Designing an antibody against a bacterial DUF2190 protein

The target is a bacterial protein containing a DUF2190 domain. The site addressed here is a patch of strands and loops, rich in alanine and threonine and dotted with charged residues.

Target sequence: MKNFVQEGCYVEVTLPYARLSGEGVLVGTSLFGVCVVDGASGASINIHTEGVYDLTAATGAGTDAVVGAKAYWDNTNKRITPVATSNTYVGVFLAAKATADALARVRLNEMVV

Starting antibody Fv: VH: EVKLVESGGGLVQPGGSLKLSCATSGFSFIRSLFYWVRQNSEKRLEWVAFISRDGGETFYADIVKGRFTISRDNAKNTLYLQMSRLKSEDTAMYYCTRKGFPVFYYDYKPNQKFDWGQGTLVTVSA VL: DIQMTQTTSSLSASLGDRVTISCRASQDIKNSLNWYQQKPDGTVKLLIFYADKLQSGVPSRFSGSGSGTDYSLTISNLEQEDIATYFCQQTYSRPLTFGGGTKLEIL

A model of the two together, with the target as the first chain:
């Protein structure tokens, strides 16, 4: 078993919209991370591009997911969804998500920007 | 210390209105989701309403939809339930509940940040 | 709507006993189930989430089990403080429905 402690990759970005610490943000078309601190639109802040996070998630029919399913970011509504169409691939669900769950546990893939 | 304190309950005639408040402290209000849950005289628990962090999503139980409105004031750290056209079946103890988000999450032992208030009694009686 | 049934409304037991409280859903809720304890003073506490996960600060004598439509809360080595009413709640889909409750009394 690998005992490497995963550290978040921090990158400094200009926020495209206001975020609170712990919220997801999509910068440009492909750079997704979790905000380290609060920031207004246009602020320069660090984001984590790796790790496991509980993120705001879509609710209702079609939003349930099993462990290991691909997780996408809906940048219009600023939430995680299992729906791929028009959304950005950002990681995988690490816990099952019910249709009523307003949070989802997601491991971010350190993905290509 | 986490506190959720409901107020605004009381005796009201059928068709009347009440506005419940839930004053909060000891946690990040703006990072929390909120629910109203009620318990009737037969001790049955019933989910009433939900509001998202930014107030952009609200959902209601069918039996209160159109009559009740959940809202939040993030500047005052206070959750509200506006109740209108009250019926005798709305008589219950009303609880506010919250579910919080962690600030940072490299989680190896997840914990639910989940708290209930003490409740406020609403009695609808002719 | 998903109905939640707790067929036992009242249960009597002795200190030190093991008791099991059952909860049945009208359809598969995929382990999206919470257990709550309501003390006689009305205070409500989350005990178990996602069917079998123990909430922080809850004694390990509480455990949850089950899957699909059938779920259980087990309390081992009953203590006086366990006098309460126990509710299950499905959290899979709205409306988030509760069982009718099981009142536990100590003889």
């Amino acid at each position: 078993m690998k005992n490497f402690v995963q550290e978040g990759c921090y990158v400094e970005v200009t926020l495209p919209y206001a975020r609170l610490s712990g919220e997801g943000v999509l910068v440009g078309t492909s750079l997704f991370g979790v905000c380290v601190v609060d920031g207004a639109s246009g602020a320069s802040i660090n984001i984590h591009t790796e790790g496991v996070y509980d993120l705001t998630a879509a609710t209702g029919a079609g939003t349930d997911a099993v462990v290991g399913a691909k997780a996408y970011w809906d940048n219009t509504n600023k939430r995680i969804t299992p729906v791929a169409t028009s959304n950005t691939y950002v990681g995988v669900f690490l816990a099952a998500k019910a249709t009523a769950d307003a949070l989802a546990r997601v491991r971010l893939n350190e993905m290509v920007v | 210390e986490v506190k959720l304190v409901e107020s605004g309950g009381g005796l009201v005639q059928p068709g009347g209105s009440l506005k419940l408040s839930c004053a909060t402290s000891g946690f990040s209000f703006i990072r929390s989701l909120f629910y109203w849950v009620r318990q009737n005289s037969e001790k049955r628990l019933e989910w009433v309403a939900f509001i998202s962090r930014d107030g952009g999503e609200t959902f209601y139980a069918d039996i209160v939809k159109g009559r009740f409105t959940i809202s939040r004031d993030n500047a005052k750290n206070t959750l509200y339930l506006q109740m209108s056209r009250l019926k005798s079946e709305d008589t219950a103890m009303y609880y506010c509940t919250r579910k919080g988000f962690p600030v940072f999450y490299y989680d190896y032992k997840p914990n639910q940040k989940f708290d209930w208030g003490q409740g406020t009694l609403v009695t609808v009686s002719a | 709507d998903i109905q939640m049934t707790q067929t036992t409304s009242s249960l009597s037991a002795s200190l030190g006993d093991r008791v099991t409280i059952s909860c049945r859903a009208s359809q598969d809720i995929k382990n999206s189930l919470n257990w709550y304890q309501q003390k006689p003073d009305g205070t409500v506490k989350l005990l178990i989430f996602y069917a079998d996960k123990l909430q922080s600060g809850v004694p390990s004598r509480f455990s949850g089990s089950g899957s699909g439509t059938d779920y259980s809360l087990t309390i081992s080595n009953l203590e006086q403080e366990d006098i309460a009413t126990y509710f299950c709640q499905q959290t899979y889909s709205r409306p988030l429905t509760f069982g009718g409750g099981t009142k536990l009394e100590i003889l």

Residues are numbered sequentially along each chain. All structures and binding effects described here come from computation, not measurement. Each round tests swaps against the working design, the best so far.

The first round makes heavy-chain R53->Q and D107->L. R53, in CDR-H2, forms a salt bridge with target E23 and a hydrogen bond to T56, while D107 has no lasting contact. Introducing these swaps leaves predicted affinity about the same, so neither is kept. Glutamine only grazes both partners, suggesting that the arginine's bonds are dispensable.

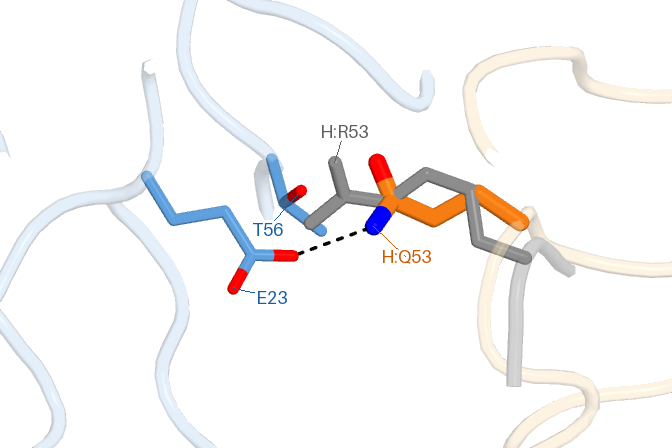
Heavy-chain R53->Q beside target E23 and T56, with the old side chain gray, the new one orange and target residues blue. In every panel, a dashed line is a polar contact in that particular model; the description keeps to bonds found in a majority of the models.

Next come heavy-chain I30->N and light-chain Y92->I. I30 rests on target L20. Y92, in CDR-L3, hydrogen-bonds to target D64, lies against A98 and T99, and pairs its backbone with T99 and A100. The variant's predicted engagement fades sharply, and it is dropped. No reliable pose emerges. Short, polar asparagine may suit a leucine neighbour poorly, or branched isoleucine may disturb the backbone pairing.

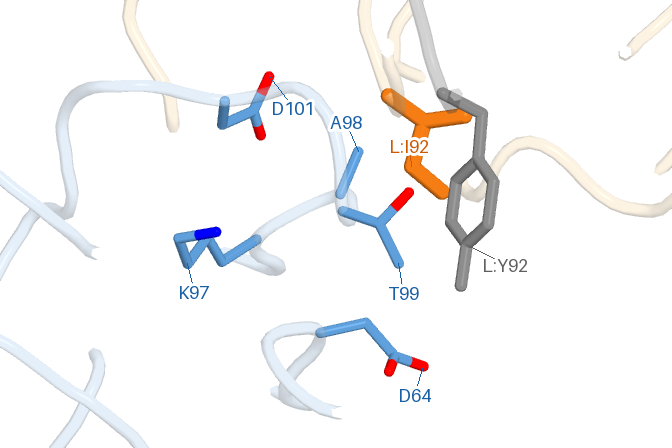
Light-chain Y92->I near target D64, A98 and T99, with the designs superimposed.

Round three combines heavy-chain K109->E, at a position without steady contact, and light-chain R94->F, whose arginine hydrogen-bonds to target T59. The binder's modelled grip tightens, and both swaps enter the working design. F94 packs against target A100, whose methyl group plausibly suits a nonpolar ring. Heavy-chain D54 also gains a salt bridge to target R79, and heavy-chain E57 a bond to the target T59 backbone. E109 makes no steady contact, but its share cannot be separated.

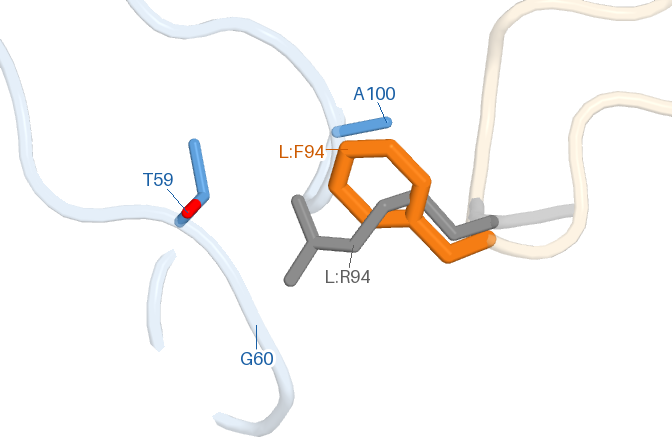
Light-chain R94->F beside target T59, G60 and A100.

Round four tries heavy-chain F59->W and light-chain L96->F. F59 lies against target T59 and G60, and L96 brushes target A100. Set against the working design, this variant is predicted to be a far weaker binder and is discarded. It has no dependable pose. Both side chains grow, so crowding against the target's loops is a possible cause.

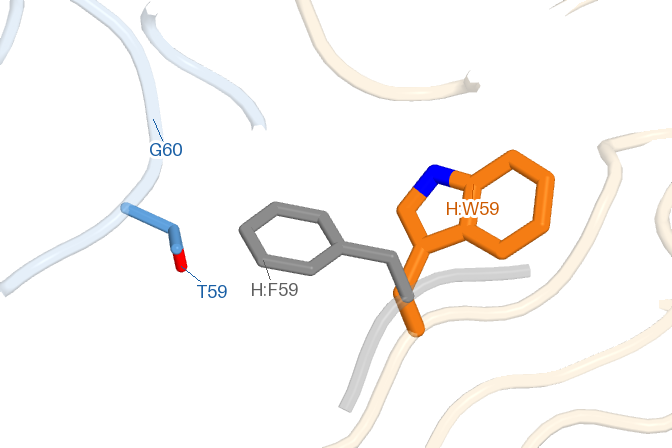
Heavy-chain F59->W near target T59 and G60, with the designs superimposed.

Heavy-chain I30->V and Y105->F follow, changing residues that rest on target L20 and Y53, respectively. Given these swaps, the binder will likely bind no differently, and the working design stands. Valine preserves the L20 contact, while phenylalanine settles against target V36 and H48. The tyrosine hydroxyl appears unnecessary.

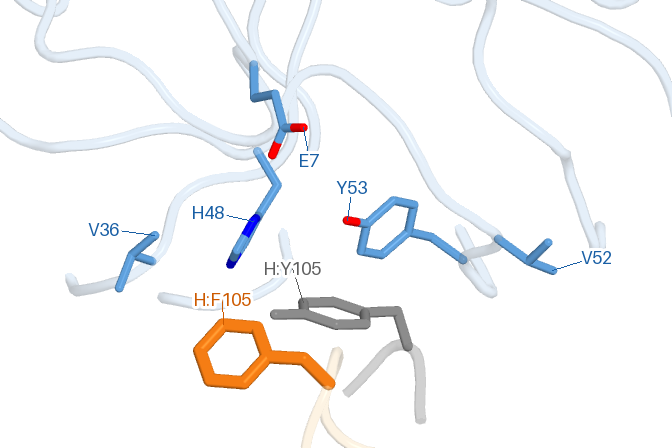
Heavy-chain Y105->F among target V36, H48 and Y53.

Round six makes heavy-chain F104->Y and Y105->P in CDR-H3, where F104 skims target S21 and Y105 lies on target Y53. For this pair, predicted binding is about level, and neither is adopted. Y104 packs against target D54, P105 has no steady partner, and heavy-chain R53 loses its bond to target T56. Either the changes offset each other or these contacts matter little.

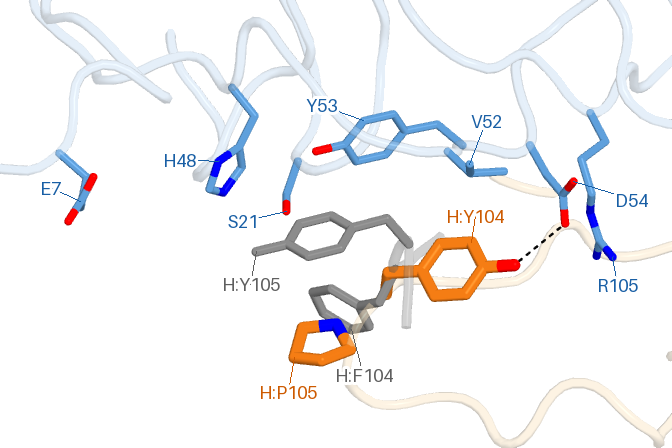
Heavy-chain F104->Y and Y105->P near target S21, Y53 and D54.

Round seven pairs heavy-chain R31->P with light-chain L96->R. R31, in CDR-H1, forms a salt bridge with target D38 and a hydrogen bond to the S21 backbone; L96 lightly touches target A100. Introducing the pair greatly lowers predicted affinity, and it is rejected. The complex cannot be modelled with confidence. Proline can make neither of R31's bonds, and arginine at 96 may bury a charge, so either could be responsible.

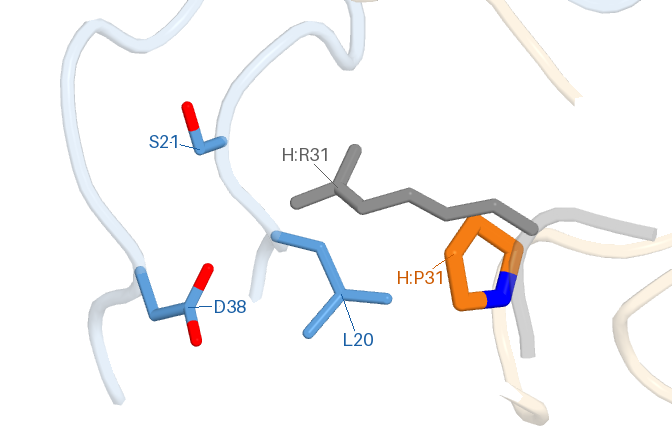
Heavy-chain R31->P beside target L20, S21 and D38.

The next swaps are heavy-chain E57->L and light-chain S93->G. E57 hydrogen-bonds to both the side chain and backbone of target T59 and forms a salt bridge with R79. S93 just reaches target T99 and A100. The variant's engagement likely falls steeply, and it is set aside. Again no trustworthy pose appears. Losing the carboxylate is the natural suspect, since leucine offers none of its bonds, although glycine may also loosen CDR-L3.

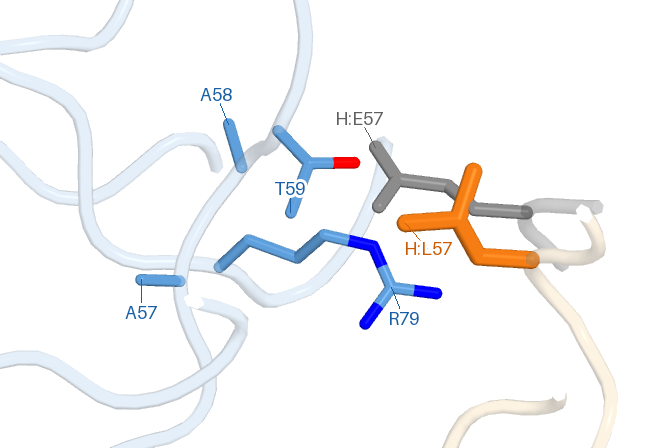
Heavy-chain E57->L beside target A58, T59 and R79.

Round nine makes heavy-chain Y106->R and P110->F, at CDR-H3 positions that have no steady contact in the working design. The computed grip loosens, so neither is retained. The new residues find no lasting partners either. Heavy-chain R53 loses its bond to target T56, but that also happened in round six without penalty, so the contacts leave this result unexplained.

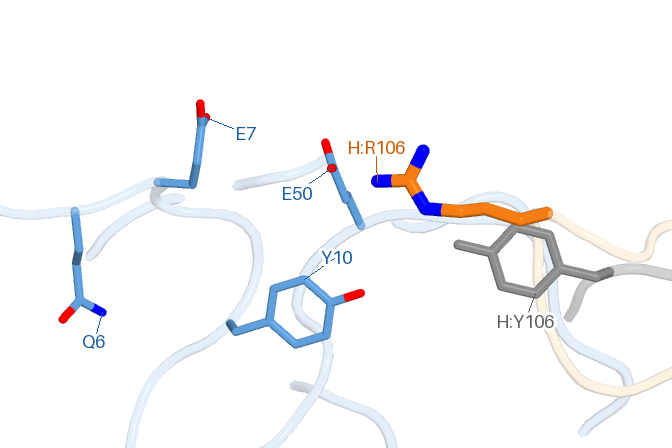
Heavy-chain Y106->R with target Q6, E7, Y10 and E50.

Round ten combines heavy-chain F50->Y and Y106->L with light-chain F94->Q. F50 grazes target A102, Y106 has no steady partner, and F94 packs on target A100. Compared with the working design, this is a weaker predicted binder and goes no further. Y50 and L106 leave their contacts much as before, but Q94 only brushes target T59 and A100, and heavy-chain F59 stops packing against target T59. Reduced cover over these loops may explain the decline.

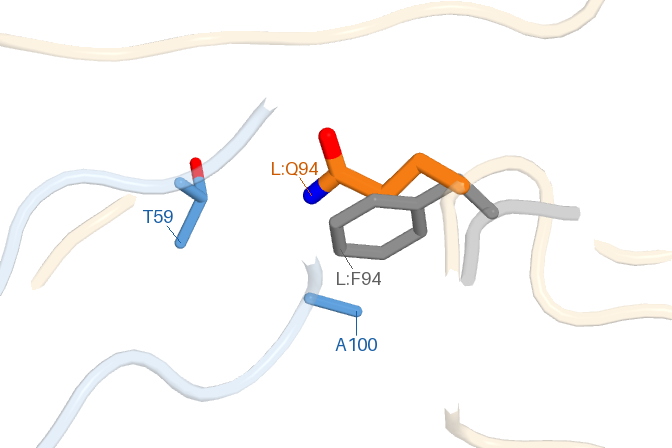
Light-chain F94->Q beside target T59 and A100.

Heavy-chain F101->Y and light-chain Y92->R come next. F101 rests on target L103, while Y92 lies on target A98 and pairs with the T99 and A100 backbone. With these swaps, the binder will likely bind about as well, and the working design is unchanged. Y101 keeps L103 and adds a hydrogen bond to target T56. R92 preserves both packing and pairing, suggesting that this position needs a compatible backbone shape more than a ring.

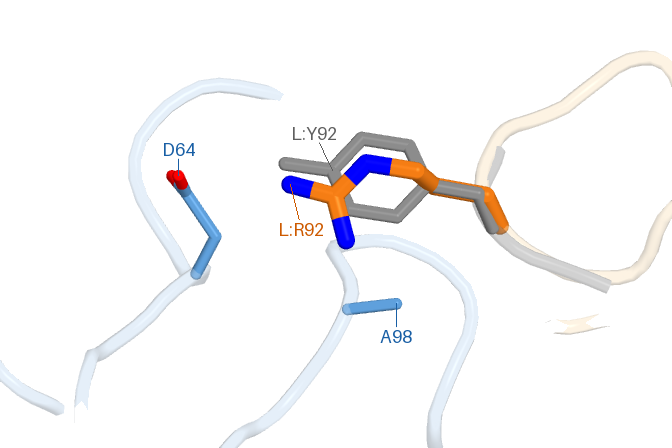
Light-chain Y92->R beside target D64 and A98.

Round twelve makes heavy-chain L33->D and P110->L. L33 packs against target A102, and P110 has no steady contact. Here the prediction is tighter binding, and both swaps are carried forward. D33 only grazes A102, and L110 gains no lasting partner. Heavy-chain R53 trades its bonds with target E23 and T56 for packing against L103. The benefit may be indirect, as the new residues' own contacts do not explain it.

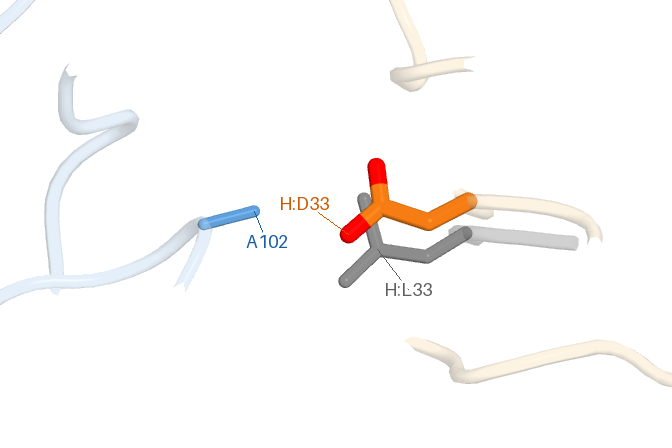
Heavy-chain L33->D beside target A102.

Round thirteen makes heavy-chain S52->N, F59->Y and Q112->Y. S52 skims target R79, F59 lies against target T59 and G60, and Q112 has no steady partner. Introducing all three raises predicted affinity, and they join the working design. N52 and Y112 add no contacts, but Y59 hydrogen-bonds to the side chain and backbone of target T59 while still packing there. Its hydroxyl is the likeliest contributor, adding polar bonds with less bulk than tryptophan, though it is not tested alone.

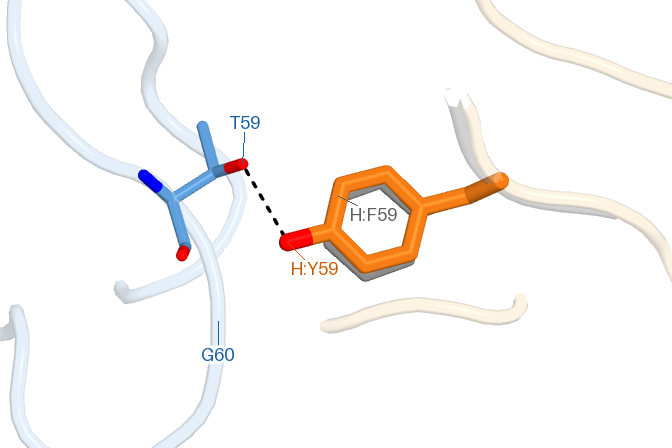
Heavy-chain F59->Y beside target T59 and G60.

Round fourteen joins heavy-chain I30->R to light-chain F94->Y and L96->Q. I30 rests on target L20, F94 packs against target A100, and L96 brushes that same alanine. Predicted engagement fades markedly, and the variant is dropped. Yet R30 keeps L20, Y94 packs on target T59 and A100 and bonds to the latter's backbone, and Q96 also packs on A100. These contacts do not explain the loss, though burying polar groups may be costly.

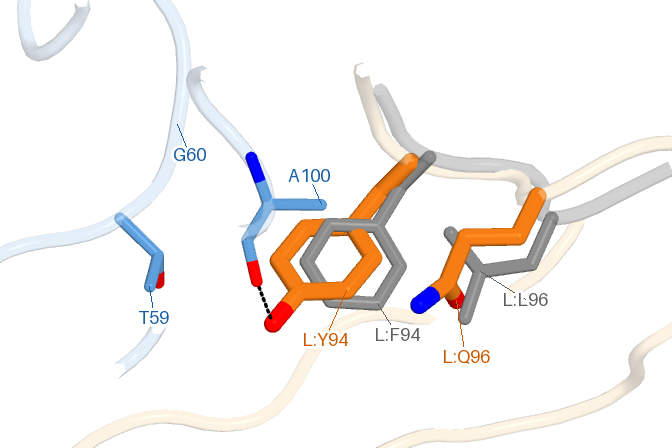
Light-chain F94->Y and L96->Q beside target T59, G60 and A100.

Round fifteen pairs heavy-chain I30->R with Y105->T. I30 lies on target L20, and Y105 now only grazes target V52. The modelled grip tightens, and both swaps are kept. R30 still packs on L20, presumably through its hydrocarbon stem, while T105 has no steady contact, so the gain has no clear structural cause. Arginine's acceptability here points to the light-chain swaps as the likelier problem in round fourteen.

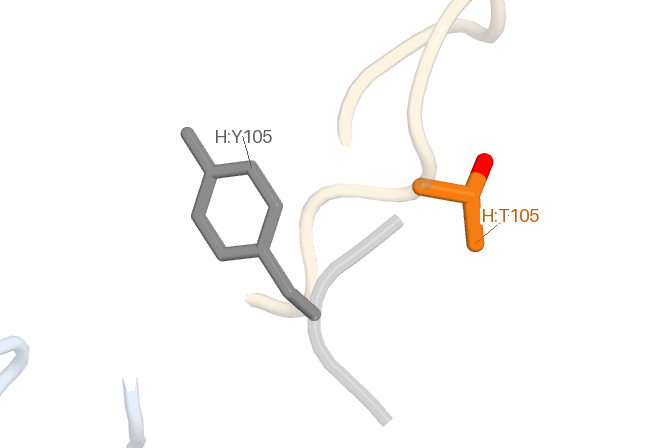
Heavy-chain Y105->T in superimposed designs, with no target residue near enough to draw.

This variant is the best overall, with a confidently modelled interface and far stronger predicted binding than the start. It carries heavy-chain I30->R, L33->D, S52->N, F59->Y, Y105->T, K109->E, P110->L and Q112->Y, plus light-chain R94->F.

Final design: VH: EVKLVESGGGLVQPGGSLKLSCATSGFSFRRSDFYWVRQNSEKRLEWVAFINRDGGETYYADIVKGRFTISRDNAKNTLYLQMSRLKSEDTAMYYCTRKGFPVFTYDYELNYKFDWGQGTLVTVSA VL: DIQMTQTTSSLSASLGDRVTISCRASQDIKNSLNWYQQKPDGTVKLLIFYADKLQSGVPSRFSGSGSGTDYSLTISNLEQEDIATYFCQQTYSFPLTFGGGTKLEIL

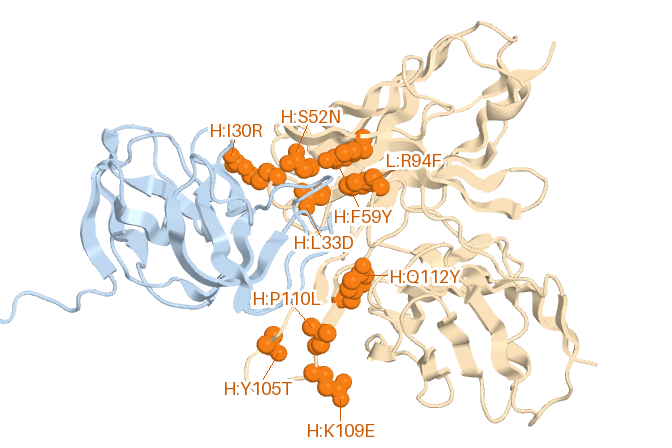
The final complex, with the target pale blue, the binder pale orange and side chains changed from the start as orange spheres.

The predictions favor polar anchors combined with close nonpolar packing. Target R79 suits the carboxylates of heavy-chain D54 and E57, and target T59 suits hydrogen bonds from heavy-chain E57 and Y59. Target D38 takes the positive charge of heavy-chain R31, while target L20 accepts isoleucine, valine or arginine at heavy-chain 30. Target L103 is covered by an aromatic ring at heavy-chain 101 and by heavy-chain R53. Along target A98 to A100, the models favor backbone pairing from tyrosine or arginine at light-chain 92, phenylalanine at light-chain 94, and a backbone hydrogen bond from heavy-chain K99.

They disfavor variants that strip the charge from heavy-chain R31 or E57, put tryptophan at heavy-chain 59, combine heavy-chain N30 with light-chain I92, or replace heavy-chain Y106, light-chain F94 or light-chain L96. Every L96 replacement accompanies a large predicted loss, but all these swaps come in combinations, so the blame on any single one remains an inference.